Student: The target is protein SRG1-like isoform X1, from Mesangiospermae.

Target sequence: MAEKNKYGQEPGDVEGYGQAFVKSEEQKLDWADMLYMITQPEDLRKPHLFPKLPLPLRESLQEYSIELKSLALKILNLIAKALGMKHEEIEVLLEEGLQSMRLTYHPPCPQPELVTGLCHHSDPVSLTILLQINDVQCLQIKENEAWVPVLPLPNAFIVNVGDILEIITNGAYKSVEHRAIVNSQKERLSIATFTFPKLDGDLGPAPSLITPENPAKFSRVLMVDYLKSLYSRELDGKSYIDTMRI

Starting minibinder: DDDDDLDIEFFSSSLFVVKLTKENKKILELYLNIVTSLAKASDDDEETSEELKKIIRIGKERLDKI

In silico complex, binder last:
């Protein structure tokens, strides 16, 4: 408690420690405690967040950040090559992206029925890489207009395709609409790592994927405008990516 | 060549898993170090600290099987 309060979320800022699903002060229970912060590039880290984390936590998170970047780049490289993107486009996809992390602790929810209709959404990123150790079923994805559970797999990362990757691949890989399932009996901790492309460019379908038979399915926007719009929105299904759909 | 070492299983075109192997198990080790640090920082919240220790135990058992 005391250590978590040092990293409290500032007004008008998305980074920091926050609490979600608080129903009553008498319970003093949170359905989730979360810490969200930019981890890469280093010069974008908020001085009061990542750099002030105590040792050894800061060092472990630093190394984890580096390993997850390497993993994300390997995955993106495989996807781009499988689609036949030009080498130059792949280099841009893998270049100097933003990385952020969300550490989430979910205590058991005593009233899981009160969280019905919780946010289902797609991730507005390139990839989300999620690691969770305990075998709590906590994730559903939307397939063919039906919610399908993702059964916990031991020793595996869950990789969600994000909206940015759907746009860049011209819909060849579709972002996954997903939702969290609360558990009344078991807690969970997860680390989600979000990967974004470079901030000083534009976002749109890779030109080498556009043909007369497969025309562009998304409009192009500046990445800075994409992120500005994102941070002013609530996540609601795939509504944000749909605004860019042609 | 390192790209060929990933053990990927697809649930769909939108979601897949990358399995931990001997070559990437360091990531689980780092994850467990993070959870250990969070458990220590939660010493004044005994319930949270104990639940995090359960997660550490499970993770160490899984790491040993890799």
């Amino acid at each position: 408690m005391a250590e978590k309060n040092k990293y409290g979320q500032e007004p008008g800022d998305v980074e920091g420690y926050g609490q979600a699903f608080v129903k009553s002060e008498e319970q003093k229970l949170d359905w989730a405690d979360m810490l969200y912060m930019i981890t890469q590039p280093e010069d974008l880290r908020k001085p009061h967040l990542f750099p002030k984390l105590p040792l050894p936590l800061r060092e472990s998170l630093q190394e984890y950040s580096i390993e997850l970047k390497s993993l994300a780049l390997k995955i993106l490289n495989l996807i781009a090559k499988a689609l036949g993107m030009k080498h130059e486009e792949i280099e841009v996809l893998l270049e100097e992206g933003l990385q952020s992390m969300r550490l989430t602790y979910h205590p058991p929810c005593p009233q899981p029925e009160l969280v019905t209709g919780l946010c289902h959404h797609s991730d507005p990123v390139s990839l989300t890489i999620l690691l969770q150790i305990n075998d709590v079923q906590c994730l559903q994805i939307k397939e063919n207009e039906a919610w399908v559970p993702v059964l916990p797999l031991p020793n595996a990362f869950i990789v969600n395709v994000g909206d940015i990757l759907e746009i860049i691949t011209n819909g060849a890989y579709k972002s996954v609409e997903h939702r969290a399932i609360v558990n009344s009996q078991k807690e969970r901790l997860s680390i989600a790592t979000f990967t974004f492309p470079k901030l000083d460019g534009d976002l749109g379908p890779a030109p080498s994927l556009i043909t007369p038979e497969n025309p562009a399915k998304f409009s192009r926007v500046l990445m800075v405008d994409y992120l500005k719009s994102l941070y002013s929105r609530e996540l609601d299904g795939k509504s944000y990516i749909d605004t860019m759909r042609i | 060549d390192d790209d060929d070492d990933l053990d990927i299983e697809f649930f769909s075109s939108s979601l897949f898993v990358v399995k931990l192997t001997k070559e990437n198990k360091k990531i689980l080790e780092l994850y467990l170090n993070i959870v250990t640090s969070l458990a220590k920082a939660s010493d004044d919240d005994e319930e949270t600290s104990e639940e995090l220790k359960k997660i550490i135990r499970i993770g160490k058992e899984r790491l040993d099987k890799i």

All structures and binding outcomes discussed here are computed, not measured.

What does S13P+R62I do to the binder?

Tutor: Predicted affinity is higher, and this variant becomes the parent sequence. In the binder's second helix, Ile62 gives up arginine's hydrogen bond to the backbone of target Ile133 but still rests against Pro154 and Asn155. Binder Pro13, like the serine before it, only grazes the target. Proline may stiffen its loop, but the contacts don't explain the gain.

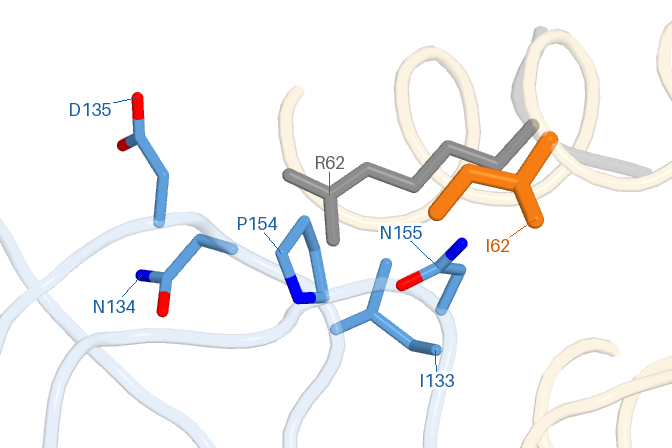
R62I near target Ile133, Pro154 and Asn155, with the old side chain gray, the new one orange and target residues blue. Here and below, any dashes link polar atoms that lie close in one sampled model; some don't hold up in repeat predictions, and the text doesn't count them.

Student: What about S12T+L20F?

Tutor: It ranks higher, so both changes stay. At binder loop position 20, leucine touches target Asn155 and Phe157, while the larger phenylalanine also reaches Leu131 and Ala156. In the binder's first strand, Thr12 loses serine's hydrogen bond to target Glu143. Covering more nonpolar surface could help, though neither change is tested alone.

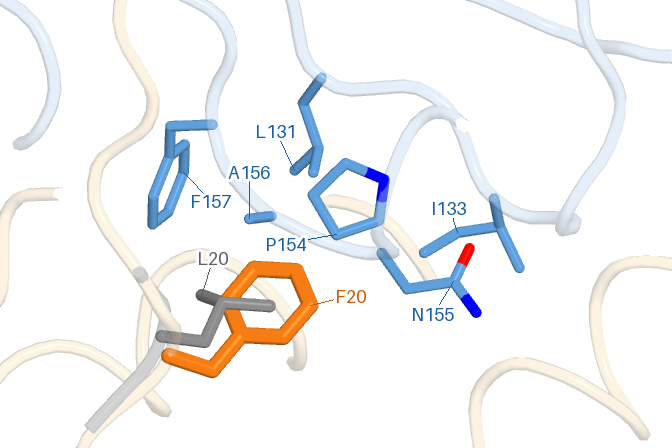
L20F among target Leu131, Asn155, Ala156 and Phe157.

Student: How does V17F+E51G+K54R fare?

Tutor: It is expected to enhance affinity and becomes the parent sequence. In the binder's second strand, Phe17 keeps valine's contacts with target Ala156 and Ile158 and trades Pro154 for the hydrophobic Val150 and Leu153. In the second helix, Gly51 removes a negative charge close to target Glu187, and binder Arg54 forms a salt bridge with that glutamate, which lysine hardly reached. Better packing and better matched charges may both contribute.

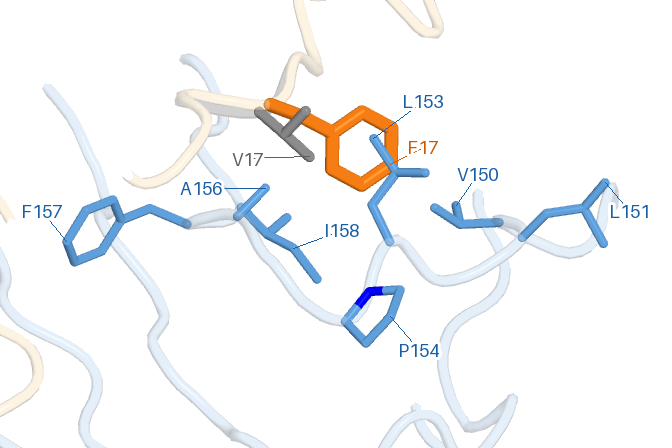
V17F beside target Val150, Leu153, Ala156 and Ile158.

Student: And I8L+F16A+E47T?

Tutor: Predicted affinity is lower, so the parent sequence stands. In the binder's second strand, Ala16 keeps the backbone hydrogen bond with target Val159 but loses the ring that lay against Ile75 and Val159. Binder positions 8 and 47 have little contact before or after, which makes the missing ring the likeliest cause.

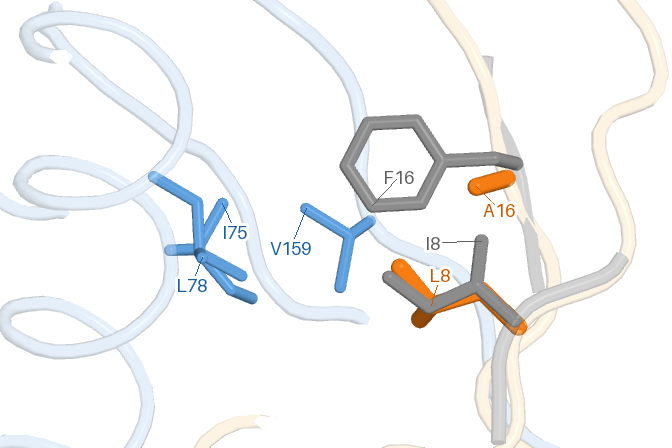
F16A and I8L with target Ile75, Leu78 and Val159.

Student: What happens with S14G+I58R?

Tutor: It ranks about the same and is not kept. In the loop between the binder's strands, Gly14 retains backbone pairing with target Val161 but loses serine's hydrogen bond to the Lys174 backbone. In the second helix, Arg58 exchanges isoleucine's contact with target Ile133 for a salt bridge and hydrogen bond to Glu187. These effects may be small, or may cancel.

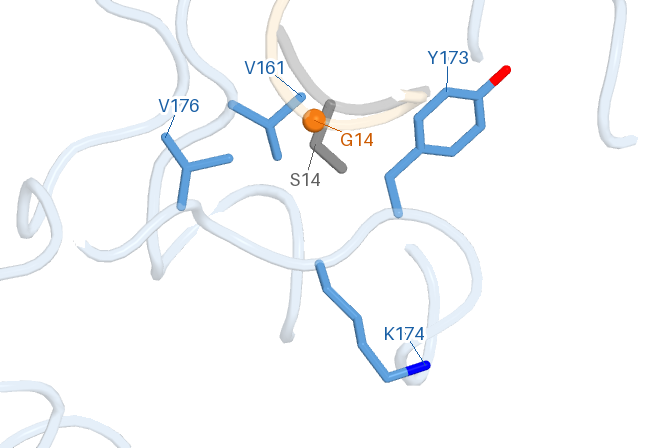
S14G near target Val161 and Lys174.

Student: What does S14D+Y31P give?

Tutor: This pair is expected to reduce affinity and is dropped. Tyr31, in the binder's first helix, nestles among target Leu131, Ile133, Leu189 and Ile191 and hydrogen-bonds to the Leu189 backbone. Proline reaches only target Tyr64 and Leu131, and it tends to disrupt helices. Binder Asp14 preserves serine's contacts, so proline is the stronger suspect.

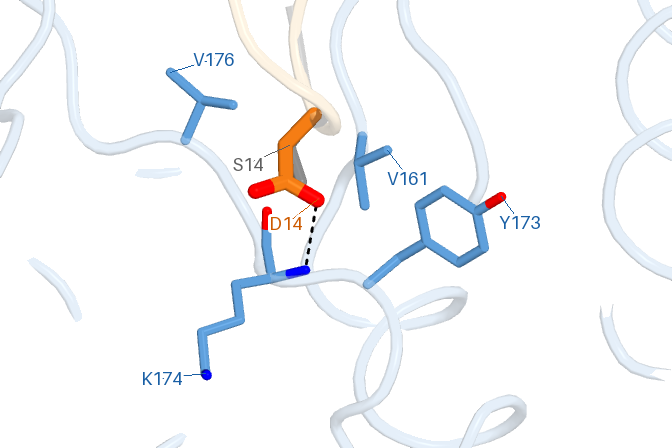
S14D beside target Val161 and Lys174.

Student: How about S14G+T48I?

Tutor: Predicted affinity is essentially unchanged, and the parent sequence stays. Ile48, in the binder's second helix, leans on target Tyr105 just as threonine does. Binder Gly14 again keeps only its backbone bond with target Val161, suggesting that the serine side chain is dispensable.

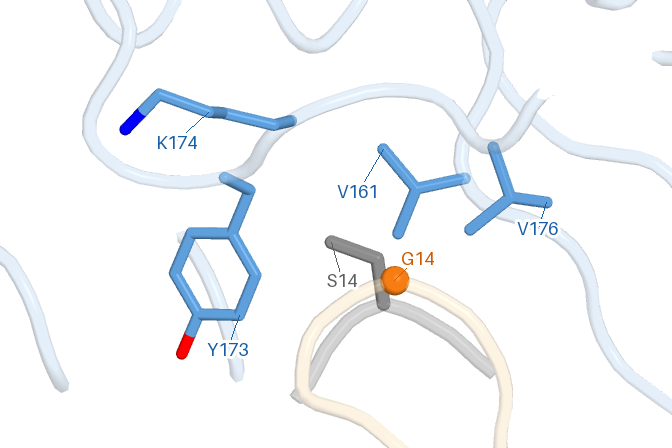
S14G with target Val161, Tyr173, Lys174 and Val176.

Student: And F11R+V18I+Y31F?

Tutor: It ranks level with the parent sequence and is set aside. In the binder's first strand, Arg11 replaces hydrophobic contacts with target Ile141, Val148 and Val150 by a salt bridge to Glu143. In the second strand, Ile18 adds contacts with target Ile75 and Val159. Binder Phe31 loses tyrosine's hydrogen bond but keeps its hydrophobic neighbors and adds target Tyr64. The ring probably matters more than the hydroxyl, although the other changes could mask a cost.

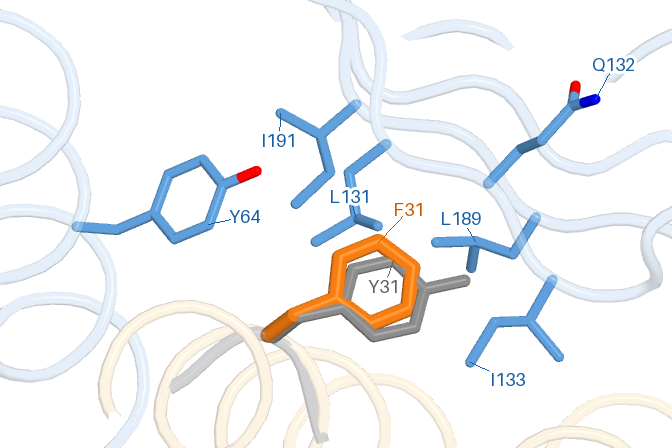
Y31F among target Tyr64, Leu131, Ile133, Leu189 and Ile191.

Student: What comes of E9V+D45N?

Tutor: No real shift in affinity is predicted, so neither is adopted. Val9, in the binder's first strand, settles against target Leu153, which glutamate only brushes, but the added contact brings no evident benefit. Binder loop position 45 has no lasting target contact with either side chain.

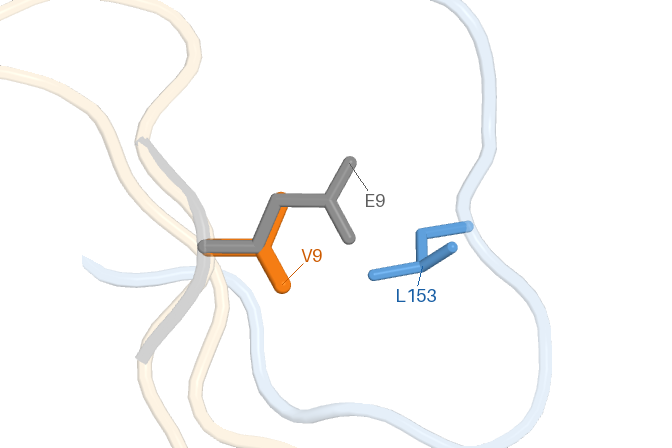
E9V next to target Leu153.

Student: What about D2S+F11I?

Tutor: The ranking hardly moves, and the parent sequence remains. Binder Ile11 only skims target Val150, whereas phenylalanine covers Ile141, Val148 and Val150. Position 2, in the binder's opening loop, stays off the target. With arginine also tolerated, the ring at binder position 11 seems less important than its contacts suggest.

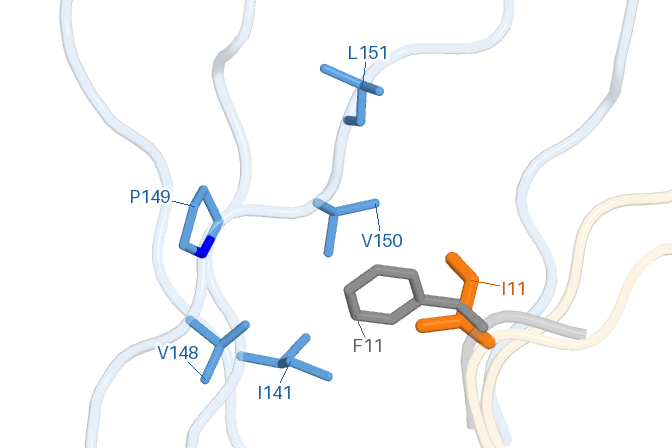
F11I near target Ile141, Val148 and Val150.

Student: How does L6V+I58M compare?

Tutor: Predicted affinity is similar, and the changes are not carried forward. Val6, in the binder's opening loop, keeps leucine's contact with target Lys74 and adds Leu78. Binder Met58 meets target Ile133 as isoleucine does. Both swaps preserve hydrophobic character, which may be why little changes.

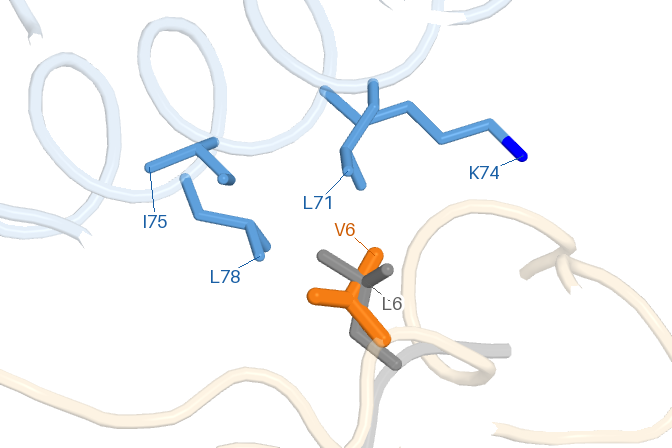
L6V beside target Lys74 and Leu78.

Student: And D3M+F20S?

Tutor: That variant ranks lower and is discarded. Binder Ser20 hydrogen-bonds to target Asn155 but gives up the ring's contacts with Leu131, Ile133, Ala156 and Phe157. Binder loop residue 3 touches target Leu78 either way. The loss probably comes from putting a small polar side chain against a hydrophobic patch.

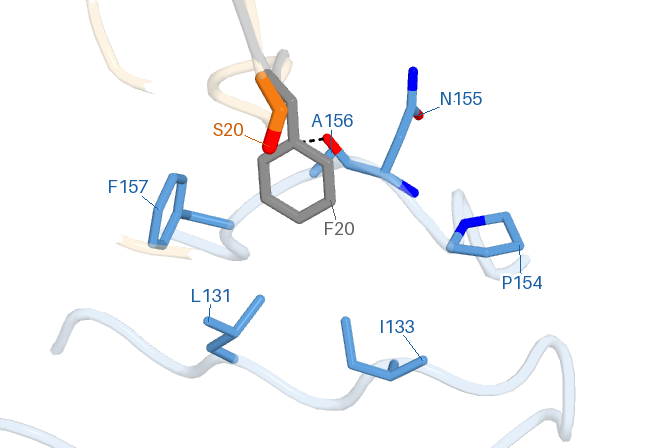
F20S with target Leu131, Ile133, Asn155, Ala156 and Phe157.

Student: What does L30Y+Y31R+R54Q do?

Tutor: Predicted affinity is far lower, so the parent sequence is retained. Binder Arg31 forms a salt bridge with target Asp135 but loses tyrosine's hold on Leu189 and Ile191. Next to it, binder Tyr30 touches target Tyr64 and Glu67 instead of Glu63 and Tyr64, while binder Gln54 loses the salt bridge to target Glu187. The whole binder also shifts, and its Phe20 parts from target Leu131 and Ile133. A charge in the hydrophobic site around binder position 31 is a plausible cause, but all three changes may share the blame.

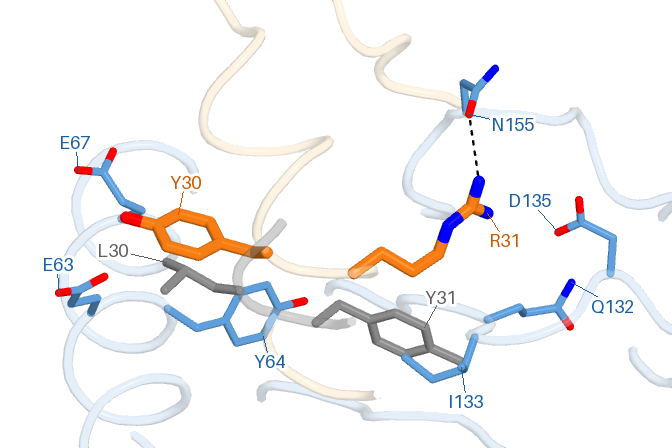
Y31R and L30Y near target Glu63, Tyr64, Glu67, Ile133 and Asp135.

Student: How about F20L+N33I?

Tutor: It ranks about equal and is not taken up. Binder Leu20 keeps target Asn155 and Phe157 as partners but loses Leu131, Ile133 and Ala156. In the binder's first helix, Ile33 lies against target Pro56 and Ser60, where asparagine made only a glancing contact. Either leucine suffices at position 20 or Ile33 compensates, so the earlier gain cannot be assigned to phenylalanine alone.

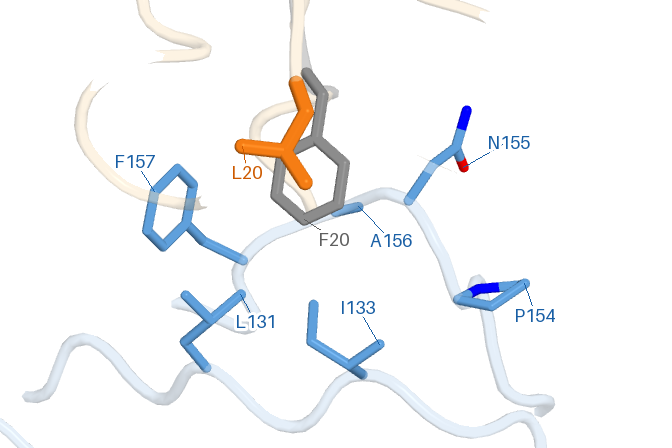
F20L among target Leu131, Ile133, Asn155 and Phe157.

Student: And L15I+E47D?

Tutor: Expected affinity stays much the same, as does the choice of parent sequence. In the binder's second strand, Ile15 keeps contact with target Val150, Ile158 and Asn160 and exchanges Val176 for Ile141. Asp47, in the binder's second helix, scarcely meets target Tyr105, like the glutamate it replaces. Both conservative changes appear tolerated.

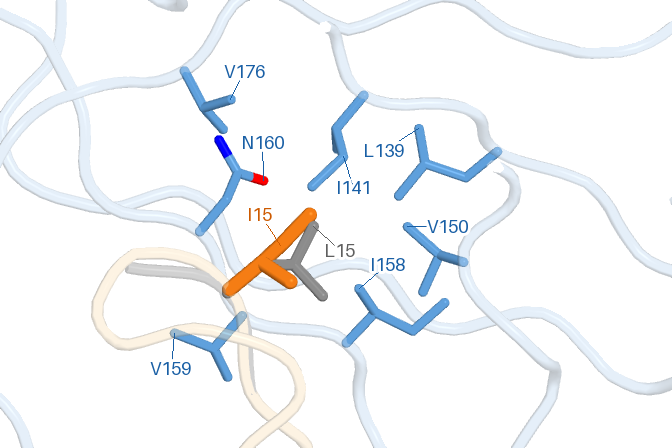
L15I with target Ile141, Val150, Ile158, Asn160 and Val176.

Student: Which design ranks highest overall?

Tutor: The one carrying S12T+S13P+V17F+L20F+E51G+K54R+R62I. It ranks far higher than the starting design, and its interface is confidently predicted.

Final sequence: DDDDDLDIEFFTPSLFFVKFTKENKKILELYLNIVTSLAKASDDDEETSEGLKRIIRIGKEILDKI

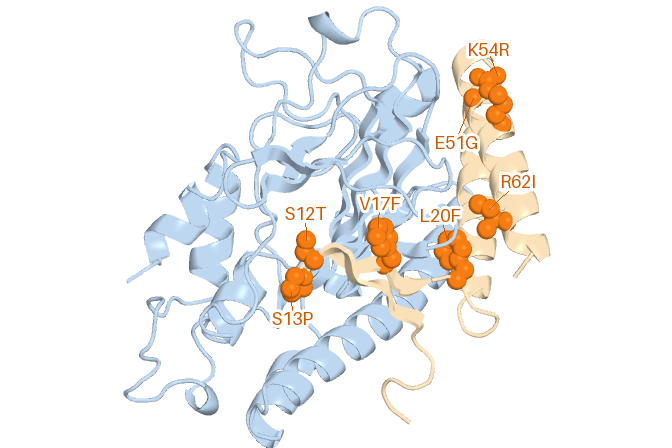
The final complex, with the target pale blue, the binder pale orange and side chains that differ from the start as orange spheres.

Student: What does this target want from a binder?

Tutor: The predictions favor a binder strand that pairs its backbone with target Phe157 and Val159 and carries hydrophobic side chains at positions 15 to 18. Binder Phe16, against target Ile75 and Val159, looks especially useful, and binder Phe17 belongs to a favored combination. Just beyond the strand, position 20 suits a sizeable hydrophobic residue such as phenylalanine or leucine.

On the binder's first helix, they favor tyrosine or phenylalanine at position 31, facing target Leu131, Ile133, Leu189 and Ile191, with binder Ile27 and Ile34 extending the nonpolar face. Near target Glu187, the favored combination has arginine at binder position 54 and no negative charge at 51. Binder positions 11, 14 and 58 appear more permissive.

The changes to avoid, each inferred from variants with several changes, are alanine at binder position 16, serine at 20, and proline or arginine at 31.